Edits to a minibinder against Rhizobium RepC

The starting design was a helical minibinder of 93 residues, modelled against a sequence from the Rhizobium replication initiation protein RepC.

Target sequence: MPDDDIVNVSLPLLRSALVHLSQMVPEVFDHWAVFRSSGGLLCRLCYVNPQVYQEAVEVLGQDLAIVALALTAERNADGSVLNPGGYLRELINRRRQGTLRLSRSLFGMASSIRKVH

Starting binder sequence: SEEERKKEMRKAIKKGYKEKRGEFKKVDTGDSGEEIAAKFKAAVKAAETEEELEAAFESFANSVKDEDTLEEALMKLSSSELLVLILFLYFGN

A model of the two together, with the target as the first chain:
């Protein structure tokens, strides 16, 4: 189940994996209701058209969509994604194809940070 | 610093509230800013959905009758609670 892909995604995991967002707007990871409500702020931070994010919500559902947006904002902030709107559209397309694996990406990012130190 | 961050958040909230003041009912419940803040803190803590969080915001915004009450309430809030107000003032539907 695609929604089961994020069942084990916790606020501590998000905080650990998304280090640039955690420095910029730490409060979004304090509470799930706040995080779920942060779509507009995150779109502003990574220059994603809110209409693209609304498509993400329709296709992925709220919880997967906000996680996908947060990943997009992190990758834009760390310089690895230059076209965040296109990146988010690609994540939406991967969901439609059944190949989206956000939890795997988040665990990988959290592990990479630990290894650096 | 944390204090500077909260100060900037409060400034943004006061600006957003002033720009939107005609959209709020301004129900005079007799509550002080401290009482308004306490109710907001409890509602944010209890909220599980965006709709519940938005309801907490609306209750806060409708209870604040003037700038002095708003300032008193904002001084009692954490940065997380201040962020909730920013989210719905600037990014709400």
């Amino acid at each position: 189940m695609p929604d089961d892909d994020i069942v084990n995604v916790s606020l501590p995991l998000l905080r650990s994996a998304l280090v640039h967002l955690s420095q910029m707007v730490p409060e979004v990871f304090d509470h799930w209701a706040v995080f779920r409500s942060s779509g507009g702020l995150l779109c502003r931070l990574c220059y994603v058209n809110p209409q693209v994010y609304q498509e993400a919500v329709e296709v992925l559902g709220q919880d997967l969509a906000i996680v996908a947006l947060a990943l997009t904002a992190e990758r834009n902030a760390d310089g690895s994604v230059l076209n965040p709107g296109g990146y988010l559209r690609e994540l939406i397309n991967r969901r439609r194809q059944g190949t989206l694996r956000l939890s795997r990406s988040l665990f990988g990012m959290a592990s990479s940070i630990r290894k650096v130190h | 610093s944390e204090e500077e961050r909260k100060k900037e958040m409060r400034k943004a909230i006061k600006k957003g509230y002033k720009e939107k003041r005609g959209e709020f009912k301004k129900v005079d419940t007799g509550d002080s800013g401290e009482e308004i803040a306490a109710k907001f803190k409890a509602a944010v803590k209890a909220a599980e959905t965006e709709e519940e969080l938005e309801a907490a915001f609306e209750s806060f915004a409708n209870s604040v009758k003037d700038e002095d009450t708003l300032e008193e309430a904002l001084m009692k809030l954490s940065s997380s609670e201040l962020l909730v107000l920013i989210l719905f003032l600037y990014f709400g539907n």

The binder lay against a mostly helical stretch of the target. On binder helix 5, S79 and S80 hydrogen-bonded to target E27 and D30, while L83, L87 and F91 ran along the surface from target E27 to R44. Binder R5, V44, E48, E50 and L53 made further contacts.

All structures and effects on binding were computed, not measured. Each mutant was compared with the parent sequence, the best design up to that point. Residues belong to the binder unless labelled as the target's.

(1) The mutant with L to V at position 87 and F to L at position 91 was predicted to be a far weaker binder than the parent sequence. L87 had rested on target S37 and L41, and F91 on target G40, L41 and R44. No reliable pose emerged, perhaps because the smaller side chains covered too little of this patch.

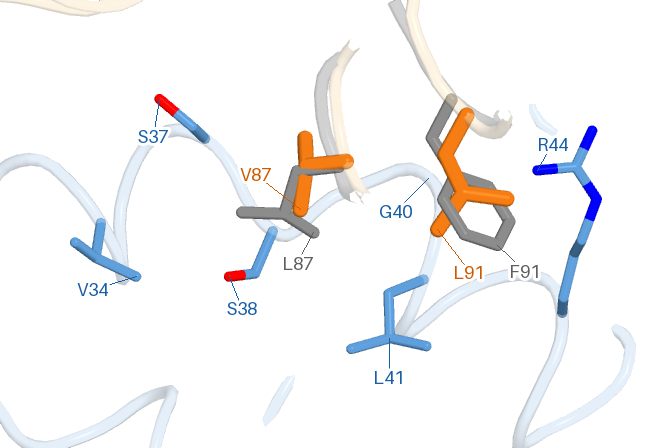
L87V and F91L near target S37, L41 and R44, with old side chains gray, new ones orange and target residues blue. Dashes in these pictures mark polar contacts in a single prediction; the text follows the consensus of the predictions, so the two can differ.

(2) When T was changed to L at position 49 and L to H at position 87, predicted binding fell sharply. Loop residue T49 had only grazed target A33, whereas L87 had lain against target S37 and L41. The mutant could not be placed with confidence; a polar ring may have suited the neighbourhood of target L41 poorly.

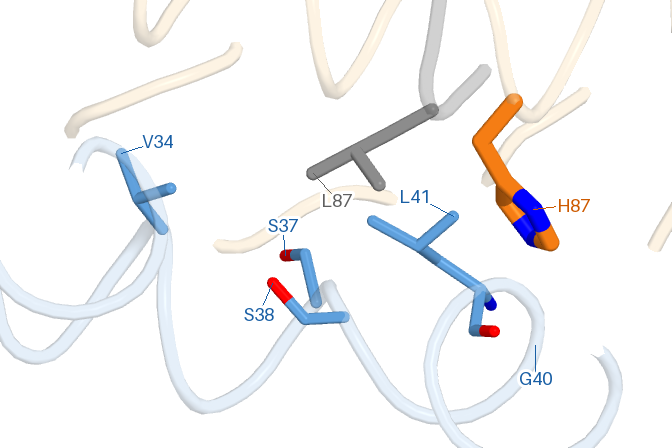
L87H beside target S37, S38 and L41.

(3) With L to W at position 53 and F to W at position 91, the binder was predicted to hold the target far less firmly. L53, on helix 3, had fitted against target A33 and V34. Bulky indole rings could have crowded this contact or that of F91, but the pose was too uncertain to tell.

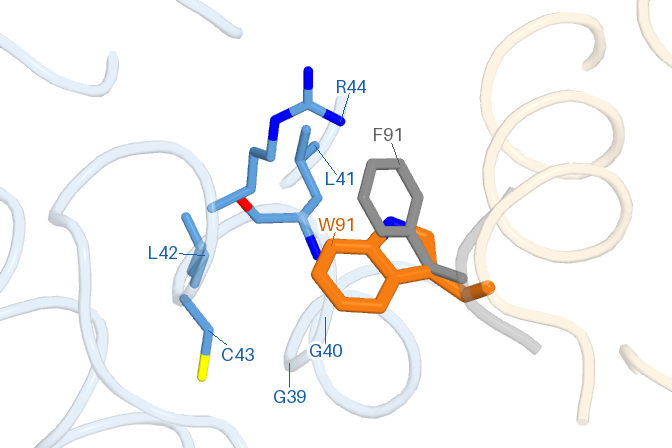
F91W, overlaid on the earlier pose, near target G40, L41 and R44.

(4) R to M at position 5 and L to N at position 87 left a much weaker predicted binder, without a dependable pose. R5, on helix 1, had formed a salt bridge with target E27 and a hydrogen bond to the backbone of target M24. Methionine could replace neither, and asparagine offered less nonpolar surface than L87.

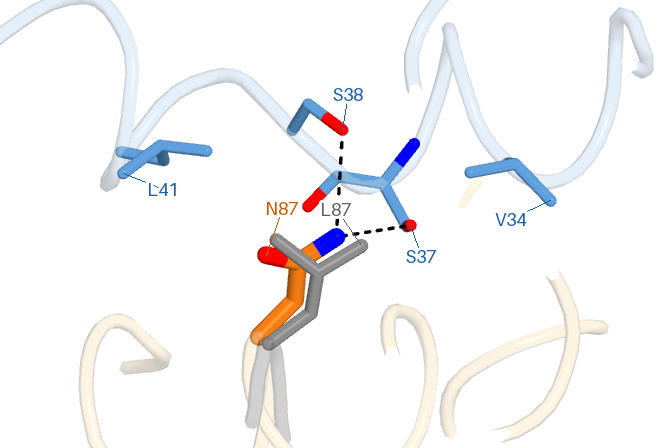
L87N beside target V34, S37 and L41.

(5) The mutant with K to S at position 45 and T to M at position 49 was dropped, as it was predicted to bind far worse. K45, on helix 2, and T49 had merely brushed target H31 and A33, respectively. Such marginal contacts did not explain why the pose became uncertain.

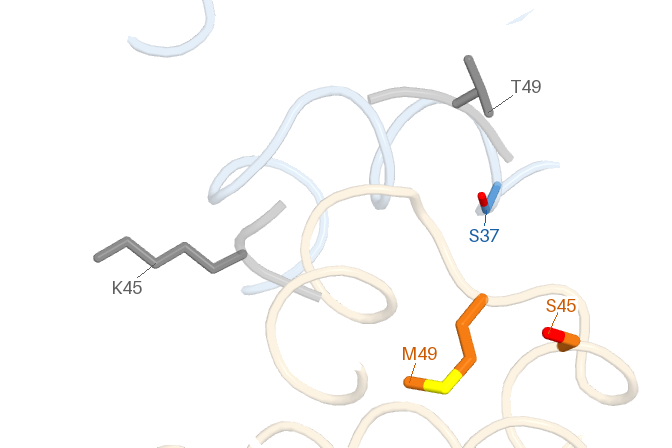
K45S and T49M, overlaid on the earlier pose, with target S37.

(6) With V to L at position 84 and F to Q at position 91, the binder was expected to bind much less avidly, and no convincing complex was found. V84 had scarcely reached target V34. Glutamine lacked the flat, nonpolar face that F91 had laid on target G40, L41 and R44, a plausible source of the loss.

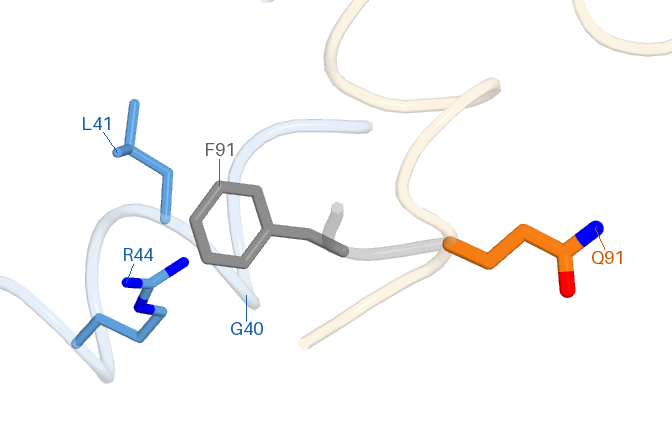
F91Q near target G40, L41 and R44.

(7) The mutant with V to I at position 44 and V to F at position 84 was a far weaker predicted binder than the parent sequence. V44 had bonded to target H31 through its backbone, which isoleucine shares, and V84 had been peripheral. Added bulk may have disturbed the fit, but no trustworthy pose was available to show it.

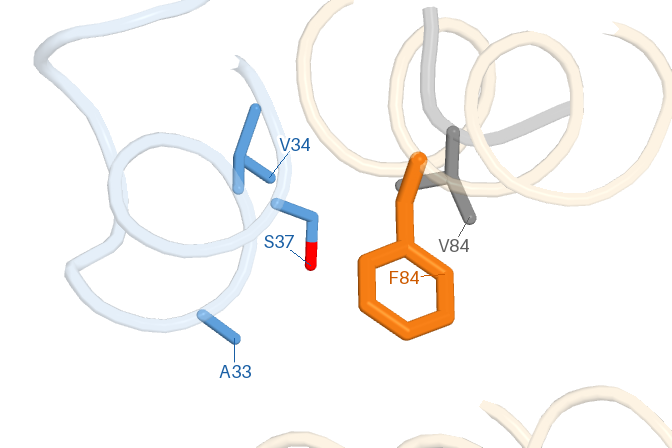
V84F near target A33, V34 and S37.

(8) When L was changed to D at position 83 and F to I at position 91, predicted binding dropped steeply and the pose was unresolved. L83 had packed against target E27 and V28, so aspartate would have brought a negative charge next to an acidic and a nonpolar residue. The ring at position 91 was also gone.

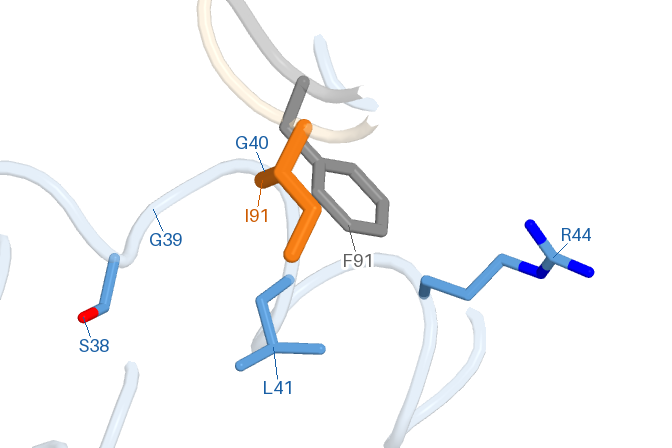
F91I, overlaid on the earlier pose, near target G40, L41 and R44.

(9) With S to R at position 79 and L to F at position 87, the modelled binder held the target far less firmly. S79 had hydrogen-bonded to target E27. Arginine could in principle pair with that glutamate, but no credible pose formed, possibly because both replacements were large for their sites.

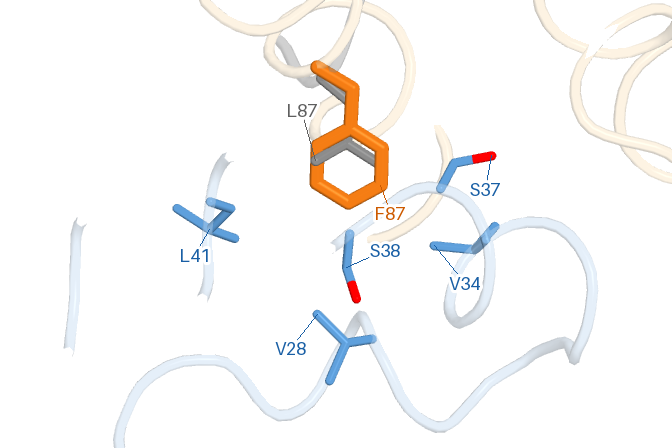
L87F among target V34, S37, S38 and L41.

(10) M to K at position 9 and L to V at position 87 left a much weaker predicted binder with no settled pose. M9, on helix 1, had only skimmed target E27. V87 had now fared badly with different partners, suggesting, without isolating the effect, that valine was too short for the surface around target S37.

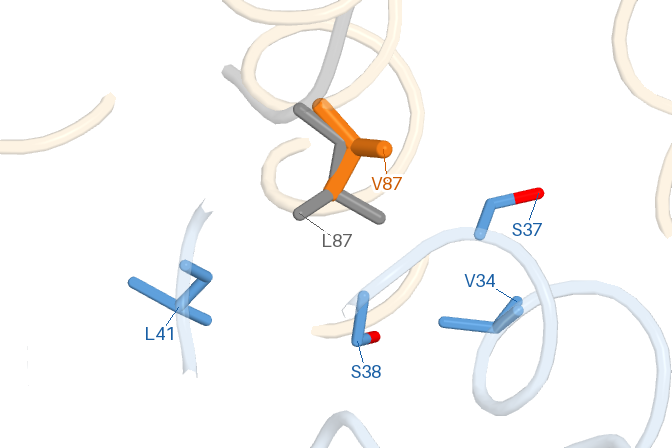
L87V beside target S37, S38 and L41.

(11) The mutant with T to I at position 49 and F to P at position 91 was discarded, its predicted binding being far worse and its placement uncertain. T49 had made little contact. Proline removed the ring that had covered target G40, L41 and R44, and may also have distorted the end of helix 5.

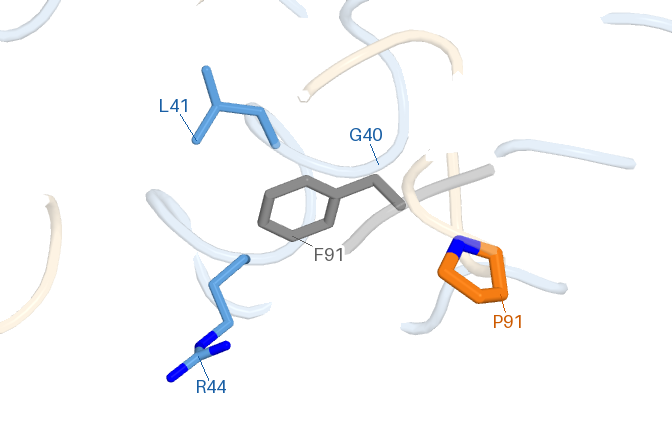
F91P, overlaid on the earlier pose, near target G40, L41 and R44.

(12) With S to K at position 80 and F to Q at position 91, the binder was expected to bind less avidly. S80 had hydrogen-bonded to target D30, but K80 only brushed it despite their opposite charges. Q91 made no lasting contact, and the bond from the E48 backbone to target R36 disappeared.

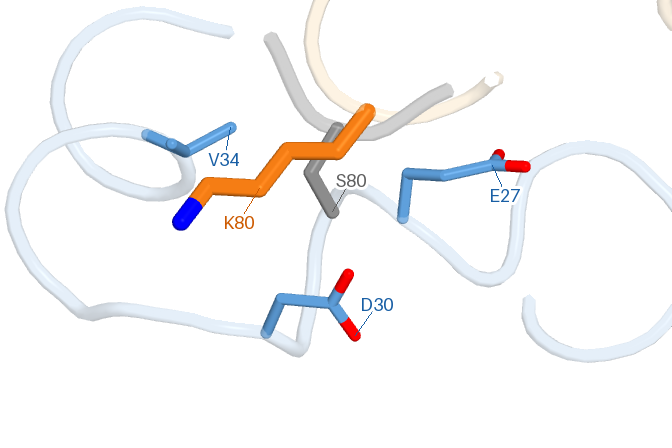
S80K near target E27, D30 and V34.

(13) The mutant with E to S at position 50 and L to I at position 87 was predicted to be a stronger binder, and it became the parent sequence. E50, on helix 3, had simply leaned on target S37; S50 hydrogen-bonded to it and to the backbone of target R36. I87 packed on target S37 and S38 instead of S37 and L41. The short hydroxyl side chain and the branched hydrophobe may both have fitted better, but their effects were not separated.

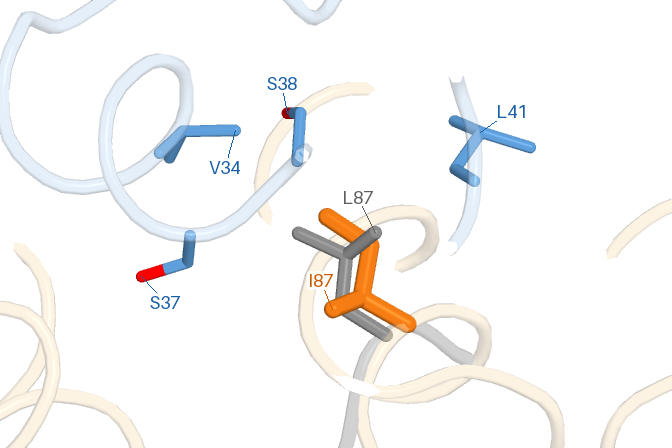
L87I beside target S37, S38 and L41.

(14) When I was changed to N at position 87 and F to L at position 88, predicted binding went down. N87 added hydrogen bonds to target S37 and S38, but L88 lost the contact that F88 had made with target S37. The hydrogen bonds of R5 and S50 also vanished, and these losses apparently outweighed the new bonds.

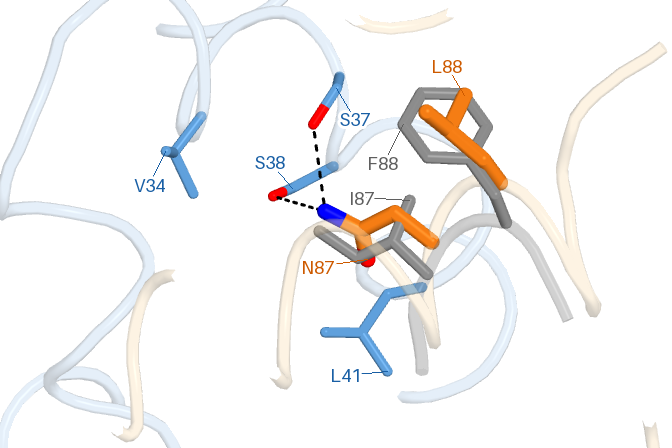
I87N and F88L near target S37, S38 and L41.

(15) With S to K at position 80 and F to L at position 88, the binder was predicted to hold the target far less firmly. K80 lay against target D30 without the serine's hydrogen bond, and L88 again fell short of target S37. Although V84 gained contact with target V34, S79 lost its bond to target E27, and S50 its bond to the backbone of target R36.

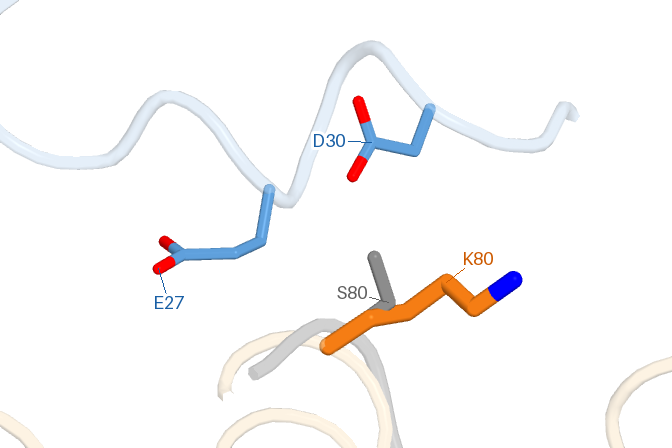
S80K beside target E27 and D30.

(16) K to I at position 45 and S to P at position 80 left a much weaker predicted binder. I45, like K45, hardly met target H31. P80 packed on target E27 and D30 but could not donate a hydrogen bond. The same S79 and S50 bonds were lost as in mutant 15, suggesting that S80 helped seat the interface.

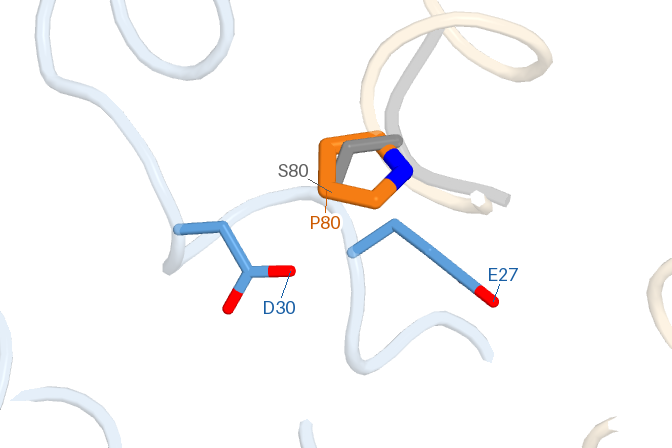
S80P beside target E27 and D30.

(17) The mutant with K to D at position 45 and E to K at position 72 was kept as the new parent sequence, being predicted to bind better. D45 grazed target H31 as K45 had, and position 72, on helix 4, made no persistent target contact before or after. The contacts did not explain the gain; redistributed surface charge was one possibility.

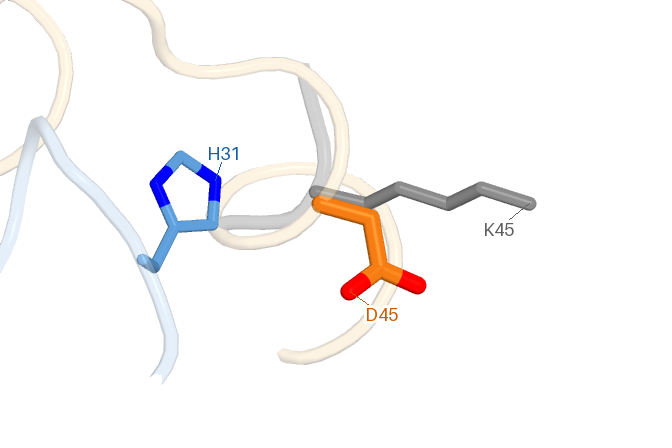
K45D near target H31.

(18) With S to D at position 50 and L to V at position 53, the binder was expected to bind far less avidly. D50 touched target S37 without the hydrogen bond of S50, and the shorter V53 kept target A33 but lost V34. V84 now met target V34, but the bonds from S79 and S80 to target E27 and D30 were lost, suggesting a shift of helix 5.

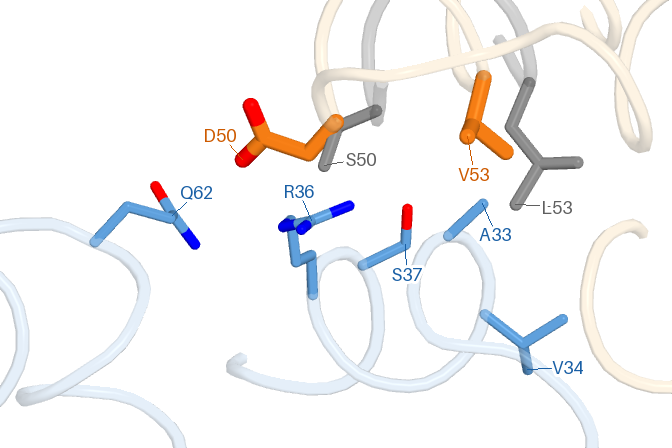
S50D and L53V near target A33, V34, R36 and S37.

(19) The mutant with F to Y at positions 88 and 91 was a weaker predicted binder than the parent sequence. Y88 added a hydrogen bond to target S37 and Y91 kept the packing of F91, but the bond from the V44 backbone to target H31 was lost. The added hydroxyls may have displaced the binder slightly.

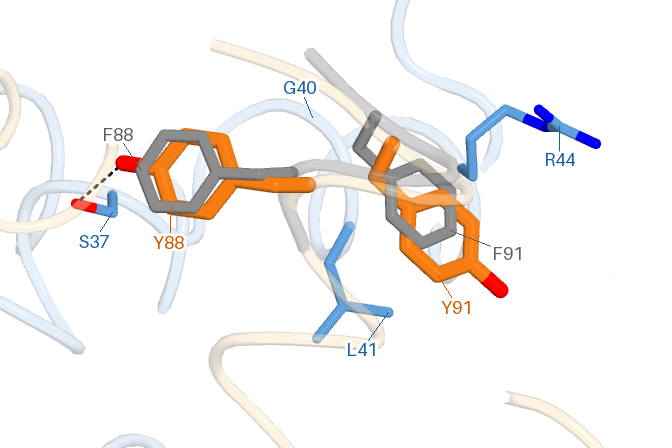
F88Y and F91Y near target S37, G40, L41 and R44.

The best design was mutant 17, carrying S50, I87, D45 and K72. It was predicted to bind far better than the starting design, with a confidently modelled interface in which S50 retained its hydrogen bond to target S37 but not that to the backbone of target R36.

Final binder sequence: SEEERKKEMRKAIKKGYKEKRGEFKKVDTGDSGEEIAAKFKAAVDAAETSEELEAAFESFANSVKDEDTLEKALMKLSSSELLVLIIFLYFGN

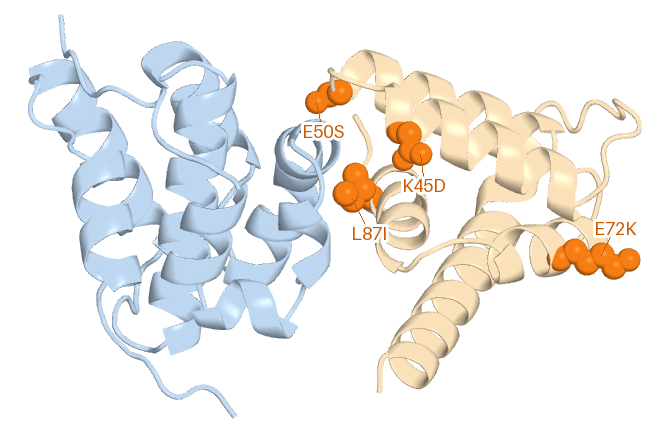
The final complex, with the target pale blue, the binder pale orange and side chains that differ from the start as orange spheres.

Because edits came in pairs, preferences at single positions remained inferences. Around the acidic target E27 and D30, the predictions favored R5 and small hydrogen-bonding serines at positions 79 and 80, with backbone bonds from V44 and E48 to target H31 and R36 nearby. They favored leucine at position 83 against target V28 and at position 53 against target A33 and V34. Around target S37 they favored S50, I87 and F88, and over target G40, L41 and R44 they favored F91. The predictions argued against long basic residues at positions 79 and 80, proline in helix 5, acids at positions 50 and 83, resizing L53 or F91, and adding polar groups at positions 87 and 88, even where these formed new hydrogen bonds.